# Substitutions in a minibinder against a DUF1934 domain-containing protein

Target, a DUF1934 domain-containing protein from unclassified Bacillota: MEFVTDGRLYFRNGAAYVVYEESGVSGMPSGKTVLKVKDDTVRMRRAGGEVNAELYFERGKRFSSTYDTPYGSMGVEVLTNLVENGLDTETGSGKISINYDVSLEGLAEGKNQLTIDIL

Starting 63-residue minibinder: NKERKAKIRLKQKTLSFELGPFKTIKQAKITVLFAKLFFDDNEEVRKAAKELEKEIKELEKKQ

Modelled complex:
């Protein structure tokens, strides 16, 4: 999947915050995403539509968080295989890449490669 | 504290996935939403989620 959207970039306290809205393209729910990027760590908050999720990414580390839905909340685990922060703080442009495994308490598991290109 | 507008290009590829098994209709419903959020770039996932939604609706009719 690939899409382009309008967003905003903020720099504060040594972190970059990337904020954008996603359309409901290809069945994805509409929502707002906030990324906090600092060094080689990423926090992703996604809230909107029917769900609310928060994910943490740091190379070689596993994090647990909560996934909230209208039908209840469950735990989510993320194992980050690779995170690359290619963001240029002078221009505010660059590429952030994340390769991760995700599990919803054994009900769903998958491997994702995510690239966020800030133009 | 700088702020600017940006175009964000987002590319995601789901390299592998597995859904289920489920013990309850509630688990299946939560999983469908999860798959749509985290794996929707994969056509196999979209087909699996759609089929699961159909099965959920059939089971709910029997209640």
């Amino acid at each position: 999947m690939e899409f382009v959207t309008d967003g905003r970039l903020y720099f504060r306290n040594g972190a970059a915050y990337v904020v954008y809205e996603e359309s409901g393209v290809s069945g994805m729910p509409s929502g707002k995403t906030v990324l906090k990027v600092k060094d080689d760590t990423v926090r992703m908050r996604r809230a909107g539509g029917e769900v609310n999720a928060e994910l943490y990414f740091e190379r070689g580390k596993r994090f647990s968080s909560t996934y909230d839905t209208p039908y209840g909340s469950m735990g989510v685990e993320v194992l980050t295989n690779l995170v690359e922060n290619g963001l240029d703080t002078e221009t505010g442009s660059g590429k952030i890449s994340i390769n991760y495994d995700v599990s919803l308490e054994g009900l769903a598991e998958g491997k994702n490669q995510l690239t966020i290109d800030i133009l | 504290n700088k702020e600017r507008k940006a175009k964000i290009r987002l590319k995601q590829k789901t390299l592998s996935f597995e859904l289920g098994p489920f013990k309850t209709i509630k688990q299946a419903k939560i999983t469908v939403l999860f798959a749509k959020l985290f794996f929707d770039d994969n056509e196999e996932v979209r087909k699996a989620a759609k089929e699961l939604e159909k099965e959920i609706k059939e089971l709910e009719k029997k209640q």

The binder's long strand pairs with target strands at Met1 to Phe11 and Glu109 to Leu119. Its helix lies against a largely hydrophobic target surface that includes Tyr67, Met74, Val102 and Leu104, with Arg46 nearby. All structures and binding changes described here are computed, and none has been checked by experiment.

Trial 1. The substitution is glutamine 12 to leucine, at a strand position whose backbone hydrogen-bonds to target Met1. Predicted binding is on par with that of the starting design, which remains the current lead. Leucine keeps the bond and packs against target Met1, Asn112 and Leu114, to no evident benefit.

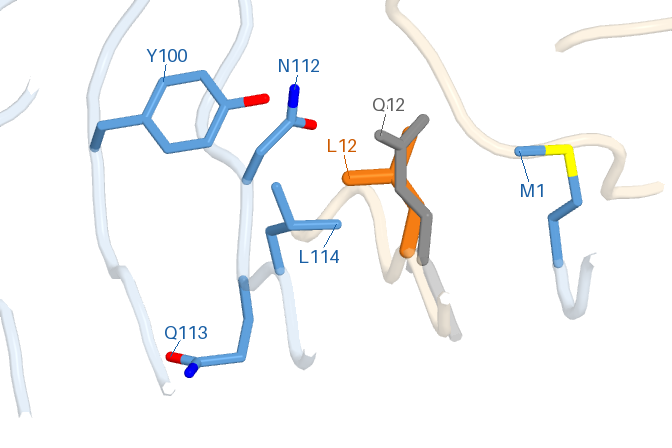
Glutamine 12 to leucine near target Met1, Asn112 and Leu114, with the old side chain gray, the new one orange and target residues blue. Here and below, any dashes link polar atoms that lie close in one sampled model; the text counts only contacts that most of the models share.

Trial 2. Isoleucine 30 to alanine shortens a helix residue that touches target Tyr67, Tyr71 and Met74. Predicted affinity rises, and this variant becomes the current lead. Ala30 makes a backbone hydrogen bond to target Tyr67, suggesting that a small side chain lets the helix sit more favorably.

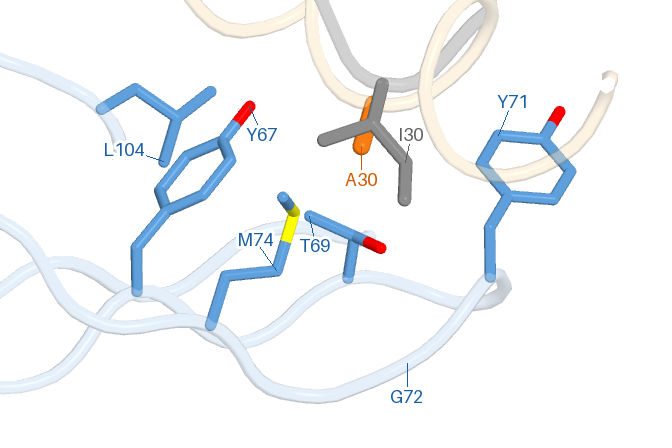
Isoleucine 30 to alanine, with target Tyr67, Tyr71 and Met74.

Trial 3. Arginine 4 to lysine alters a strand residue that hydrogen-bonds to target Leu9, Gly92, Ser93 and Leu119. The modelled complex binds about as tightly as the current lead. Lysine trades the target's Leu119 backbone for that of Thr91, so either long, basic side chain appears to serve.

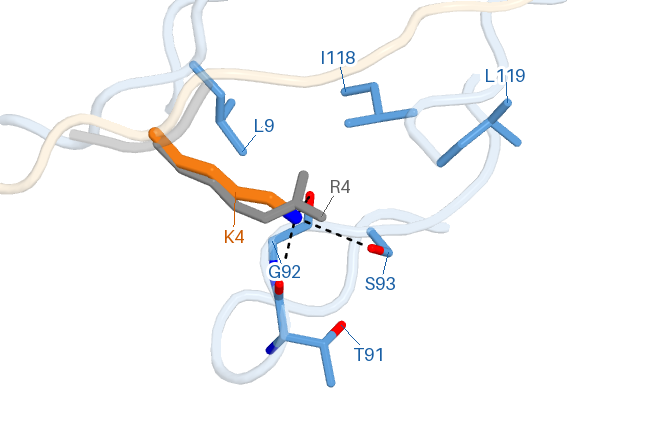
Arginine 4 to lysine, with target Thr91, Gly92, Ser93 and Leu119.

Trial 4. Three substitutions come together: asparagine 1 to methionine, serine 16 to glutamate and leucine 37 to aspartate. Asn1 has no stable contact, strand residue Ser16 pairs with target Lys111, and helix residue Leu37 touches target Met28 and Arg46. The mutant looks like an improvement in the prediction and becomes the current lead. Binder Met1 grazes target Phe11, Glu16 keeps the Lys111 contacts, and Asp37 forms a salt bridge with target Arg46 and a hydrogen bond with Tyr67. That charge pairing is a plausible contributor, but no substitution can be credited alone.

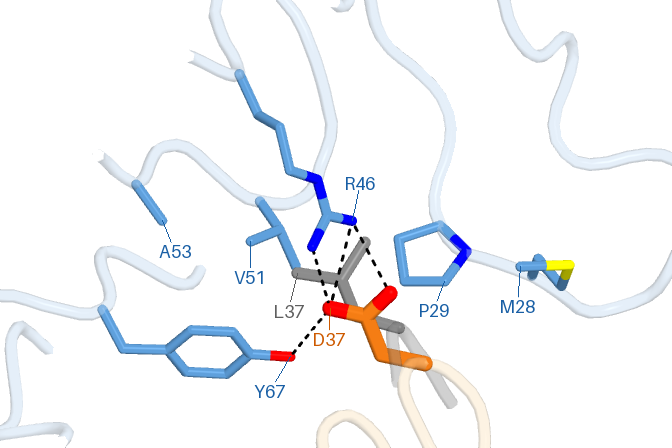
Leucine 37 to aspartate, with target Met28, Pro29, Arg46 and Tyr67.

Trial 5. Lysine 11 to arginine changes a strand residue that rests against target Glu2 and pairs with Thr115. The variant's computed binding matches that of the current lead, which is retained. Arginine keeps both contacts and forms a salt bridge with target Asp117, perhaps offset by its approach to the positive Lys95.

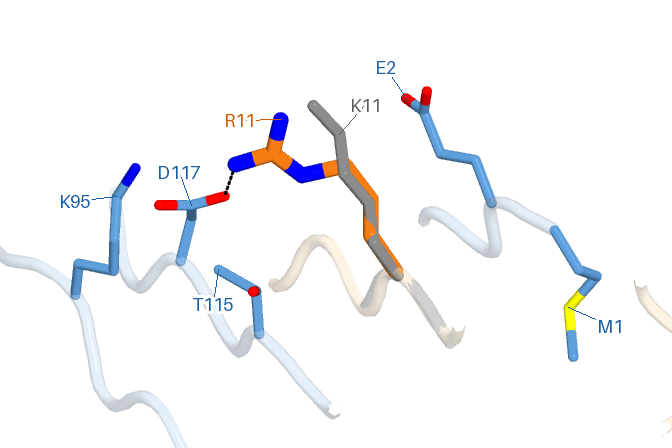
Lysine 11 to arginine, with target Glu2, Lys95, Thr115 and Asp117.

Trial 6. Phenylalanine 38 to leucine replaces a helix residue packed against target Leu55, Tyr67, Tyr100 and Val102. Predicted affinity stays about where it was. Leucine retains only the Val102 packing and a backbone bond to target Asn112, so the ring seems dispensable.

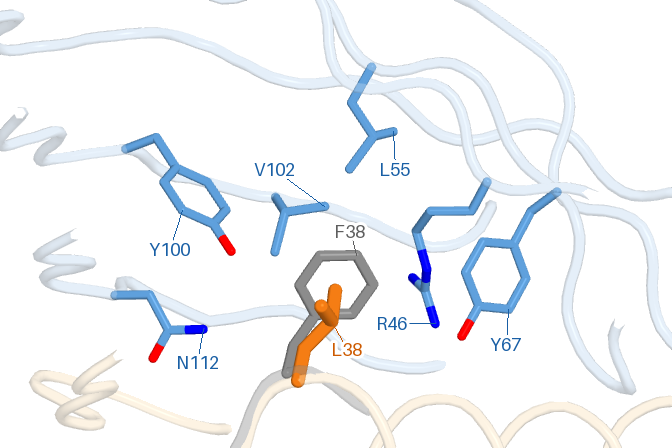
Phenylalanine 38 to leucine, with target Leu55, Tyr67, Tyr100 and Val102.

Trial 7. Phenylalanine 39 to proline falls in the loop after the helix, where the ring touches target Val102 and Gly110. The complex is predicted to bind less tightly than the current lead. Proline touches target Met1 instead, and contacts shift as far away as binder Arg4. Lost packing and a constrained backbone may both contribute.

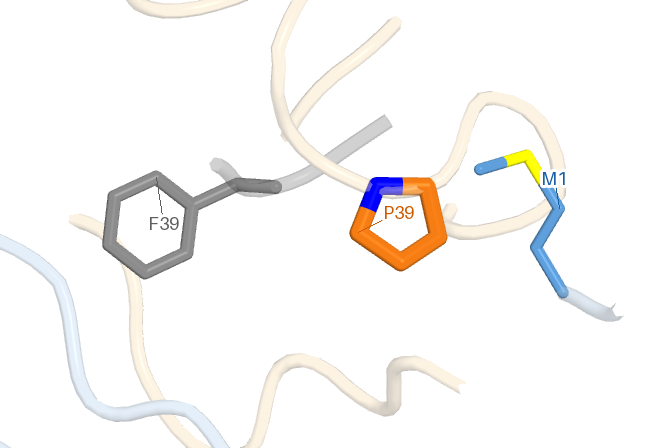
Phenylalanine 39 to proline near target Met1, with the old binder laid onto the new pose.

Trial 8. Glycine 20 to glutamate adds a side chain to a loop residue whose backbone bonds to target Leu107. The computed result looks like a wash. Glutamate keeps the bond and packs against target Gly106 and Leu107, a gain possibly cancelled by repulsion from Glu109.

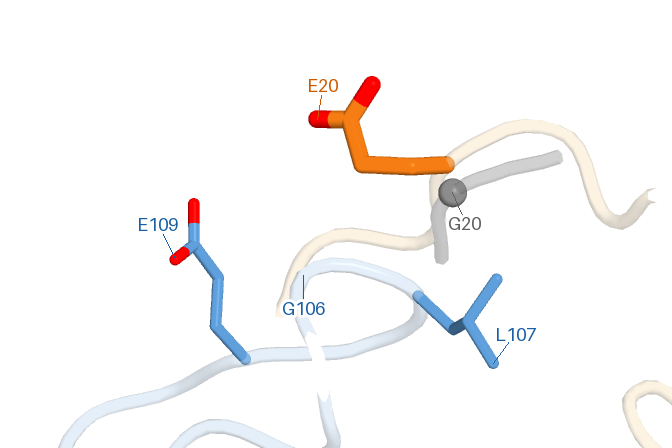
Glycine 20 to glutamate, with target Gly106, Leu107 and Glu109.

Trial 9. This trial combines glutamate 3 to tryptophan, lysine 7 to serine and aspartate 37 to phenylalanine. The old residues form salt bridges with target Arg8, Asp6 and Arg46, respectively. Predicted binding is far weaker than that of the current lead. Trp3 lies against target Arg8 to Tyr10 and Val19, Ser7 keeps only its contacts with target Leu119, and Phe37 touches target Arg46 and Val51. The lost salt bridges are a likely cause, though their shares cannot be separated.

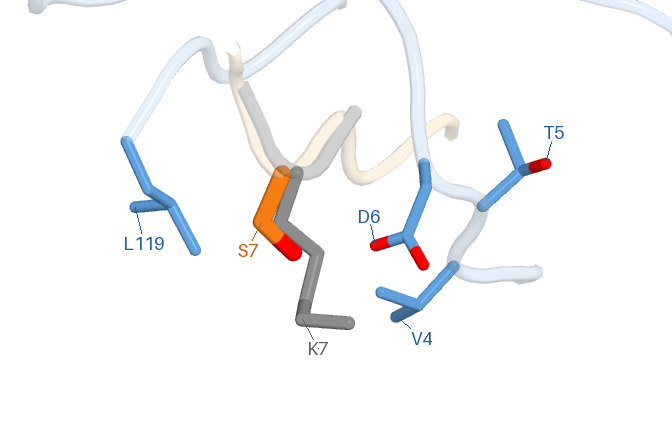
Lysine 7 to serine, with target Val4, Asp6 and Leu119.

Trial 10. Lysine 11 to tyrosine revisits the strand position beside target Glu2 and Thr115. Predicted affinity falls. Tyrosine keeps the backbone pairing but loses the Glu2 contact. Since arginine is tolerated, this acidic neighborhood probably prefers a flexible, positive side chain.

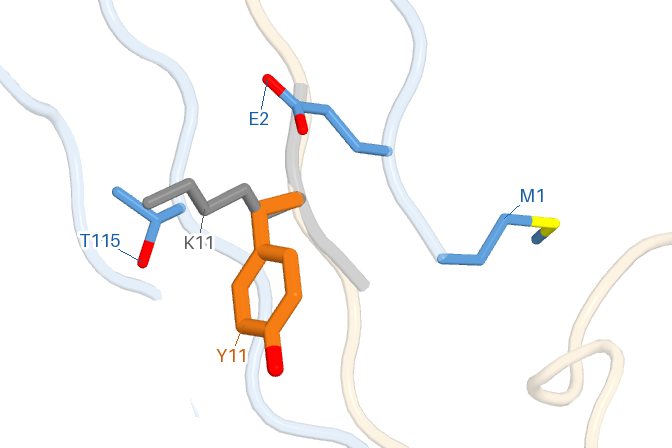
Lysine 11 to tyrosine, with target Glu2 and Thr115.

Trial 11. Threonine 14 to valine swaps a hydroxyl for a methyl group at a strand position that only brushes target Lys111 and Asn112. The modelled complex binds far less tightly than the current lead. Valine makes the same faint contacts, which do not explain the loss.

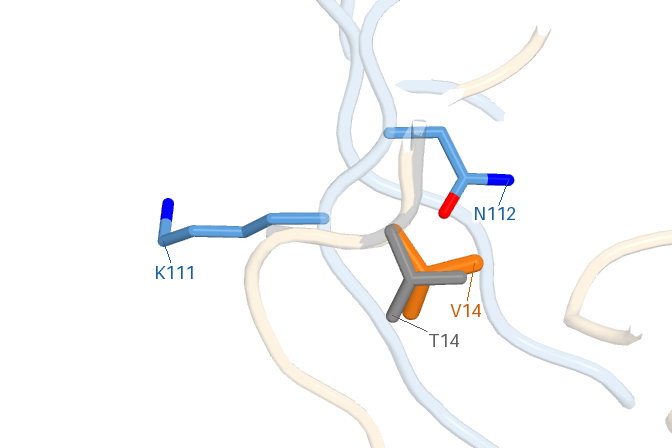
Threonine 14 to valine, with target Lys111 and Asn112.

Trial 12. Glutamate 3 to leucine replaces a strand residue that forms a salt bridge with target Arg8 and touches Tyr10. In the prediction, the mutant looks neither better nor worse. Leucine packs against both residues, so this bridge appears replaceable and is unlikely to explain trial 9 alone.

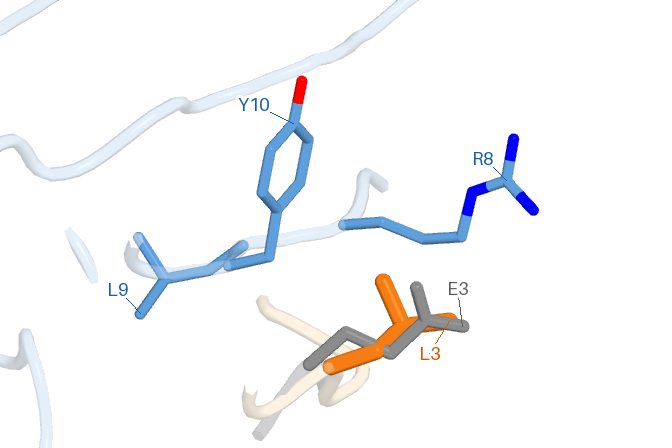
Glutamate 3 to leucine, with target Arg8 and Tyr10.

Trial 13. The substitutions are lysine 7 to isoleucine, glutamine 12 to phenylalanine and phenylalanine 34 to asparagine. Lys7 bridges to target Asp6, Gln12 pairs with target Met1, and helix residue Phe34 contacts target Tyr67, Val102, Ser103, Leu104 and Ala108. The variant's predicted binding is far weaker than the current lead's. Ile7 loses the bridge, Phe12 packs much as leucine does there, and Asn34 touches only target Tyr67 and Met74. A small polar group on this hydrophobic patch is a plausible cause, but it is not tested alone.

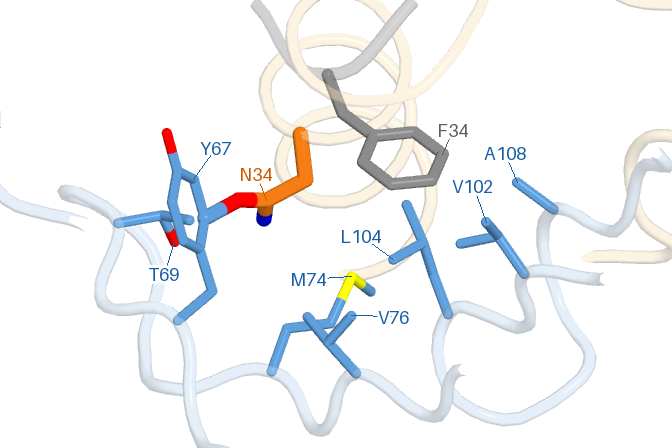
Phenylalanine 34 to asparagine, with target Tyr67, Met74, Val102, Leu104 and Ala108.

Trial 14. Glutamate 16 to valine changes the strand residue that pairs with and leans against target Lys111. Predicted affinity falls sharply. The variant cannot be placed reliably on the target, so its contacts are unknown. Serine and glutamate both pair here, hinting that the position needs a polar or unbranched side chain.

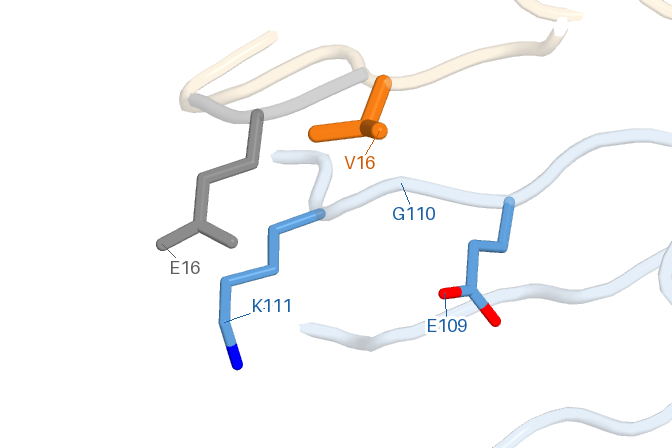
Glutamate 16 to valine near target Lys111, with the variant laid onto the earlier design's pose.

Trial 15. Glutamine 27 to tyrosine enlarges a helix residue that touches target Met74 and Leu107. The complex is computed to bind far less tightly than the current lead. Tyrosine touches the same residues, so the contacts offer no explanation, although the ring may be too bulky.

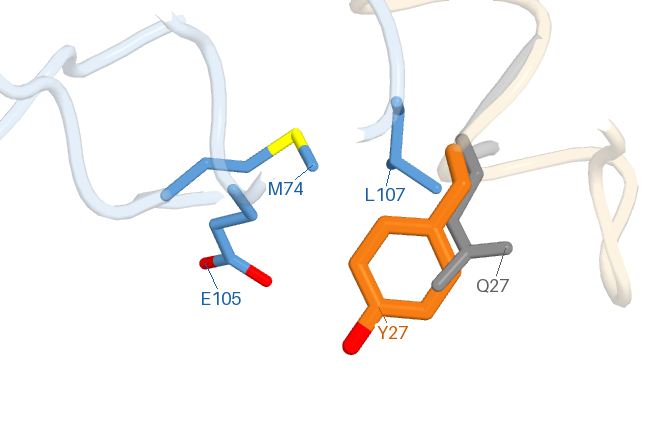
Glutamine 27 to tyrosine, with target Met74, Glu105 and Leu107.

Trial 16. Aspartate 40 to serine alters a loop residue resting against target Met1. The modelled mutant looks much the same in affinity as the current lead, which is kept. Serine only skims target Met1 and Met28, suggesting that this position contributes little.

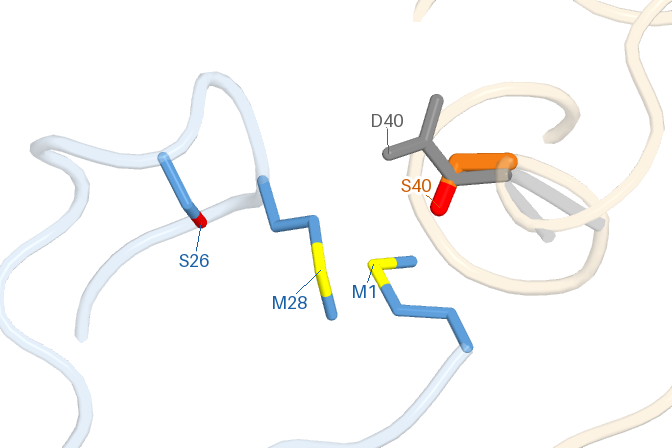
Aspartate 40 to serine, with target Met1, Ser26 and Met28.

Trial 17. Aspartate 37 to glutamine replaces the helix residue that touches target Pro29, bridges to Arg46 and hydrogen-bonds to Tyr67. Predicted binding is weaker than that of the current lead. Glutamine keeps the Tyr67 bond and packs against target Met28 and Arg46, but forms no salt bridge, which suggests that the negative charge matters.

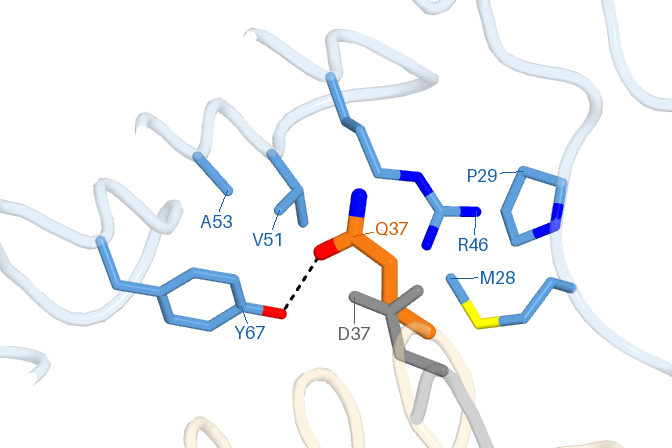
Aspartate 37 to glutamine, with target Met28, Pro29, Arg46 and Tyr67.

The best design is that of trial 4, which is predicted to bind far better than the start. It carries asparagine 1 to methionine, serine 16 to glutamate, isoleucine 30 to alanine and leucine 37 to aspartate.

Final sequence: MKERKAKIRLKQKTLEFELGPFKTIKQAKATVLFAKDFFDDNEEVRKAAKELEKEIKELEKKQ

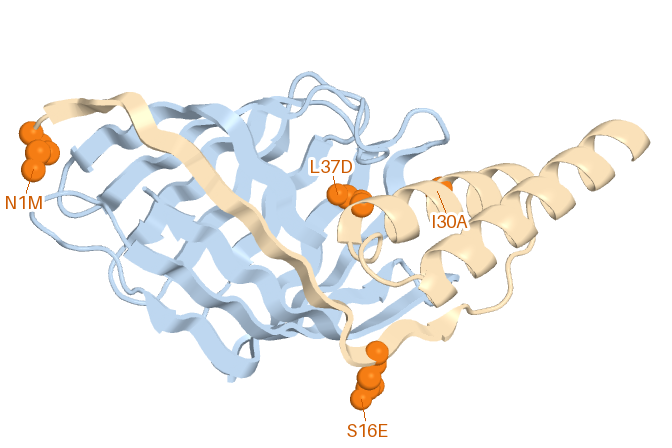
The final complex, with the target pale blue, the binder pale orange and side chains that differ from the start as orange spheres.

For this target, the predictions favor a binder strand paired along its backbone with both ends of the target chain, together with a closely fitted helix. On the strand, they favor a basic residue at 11 beside target Glu2, threonine at 14 and a polar residue at 16. On and just after the helix, they favor small alanine at 30, glutamine at 27, aspartate at 37 facing target Arg46, and phenylalanine at 39. Binder Lys7 and Phe34 also seem worth keeping, although they are changed only in combinations.

Binder positions 3, 4, 12, 20, 38 and 40 accept the single substitutions tried, with no predicted gain. The predictions argue against tyrosine at 11 or 27, valine at 14 or 16, proline at 39 and loss of the charge at 37.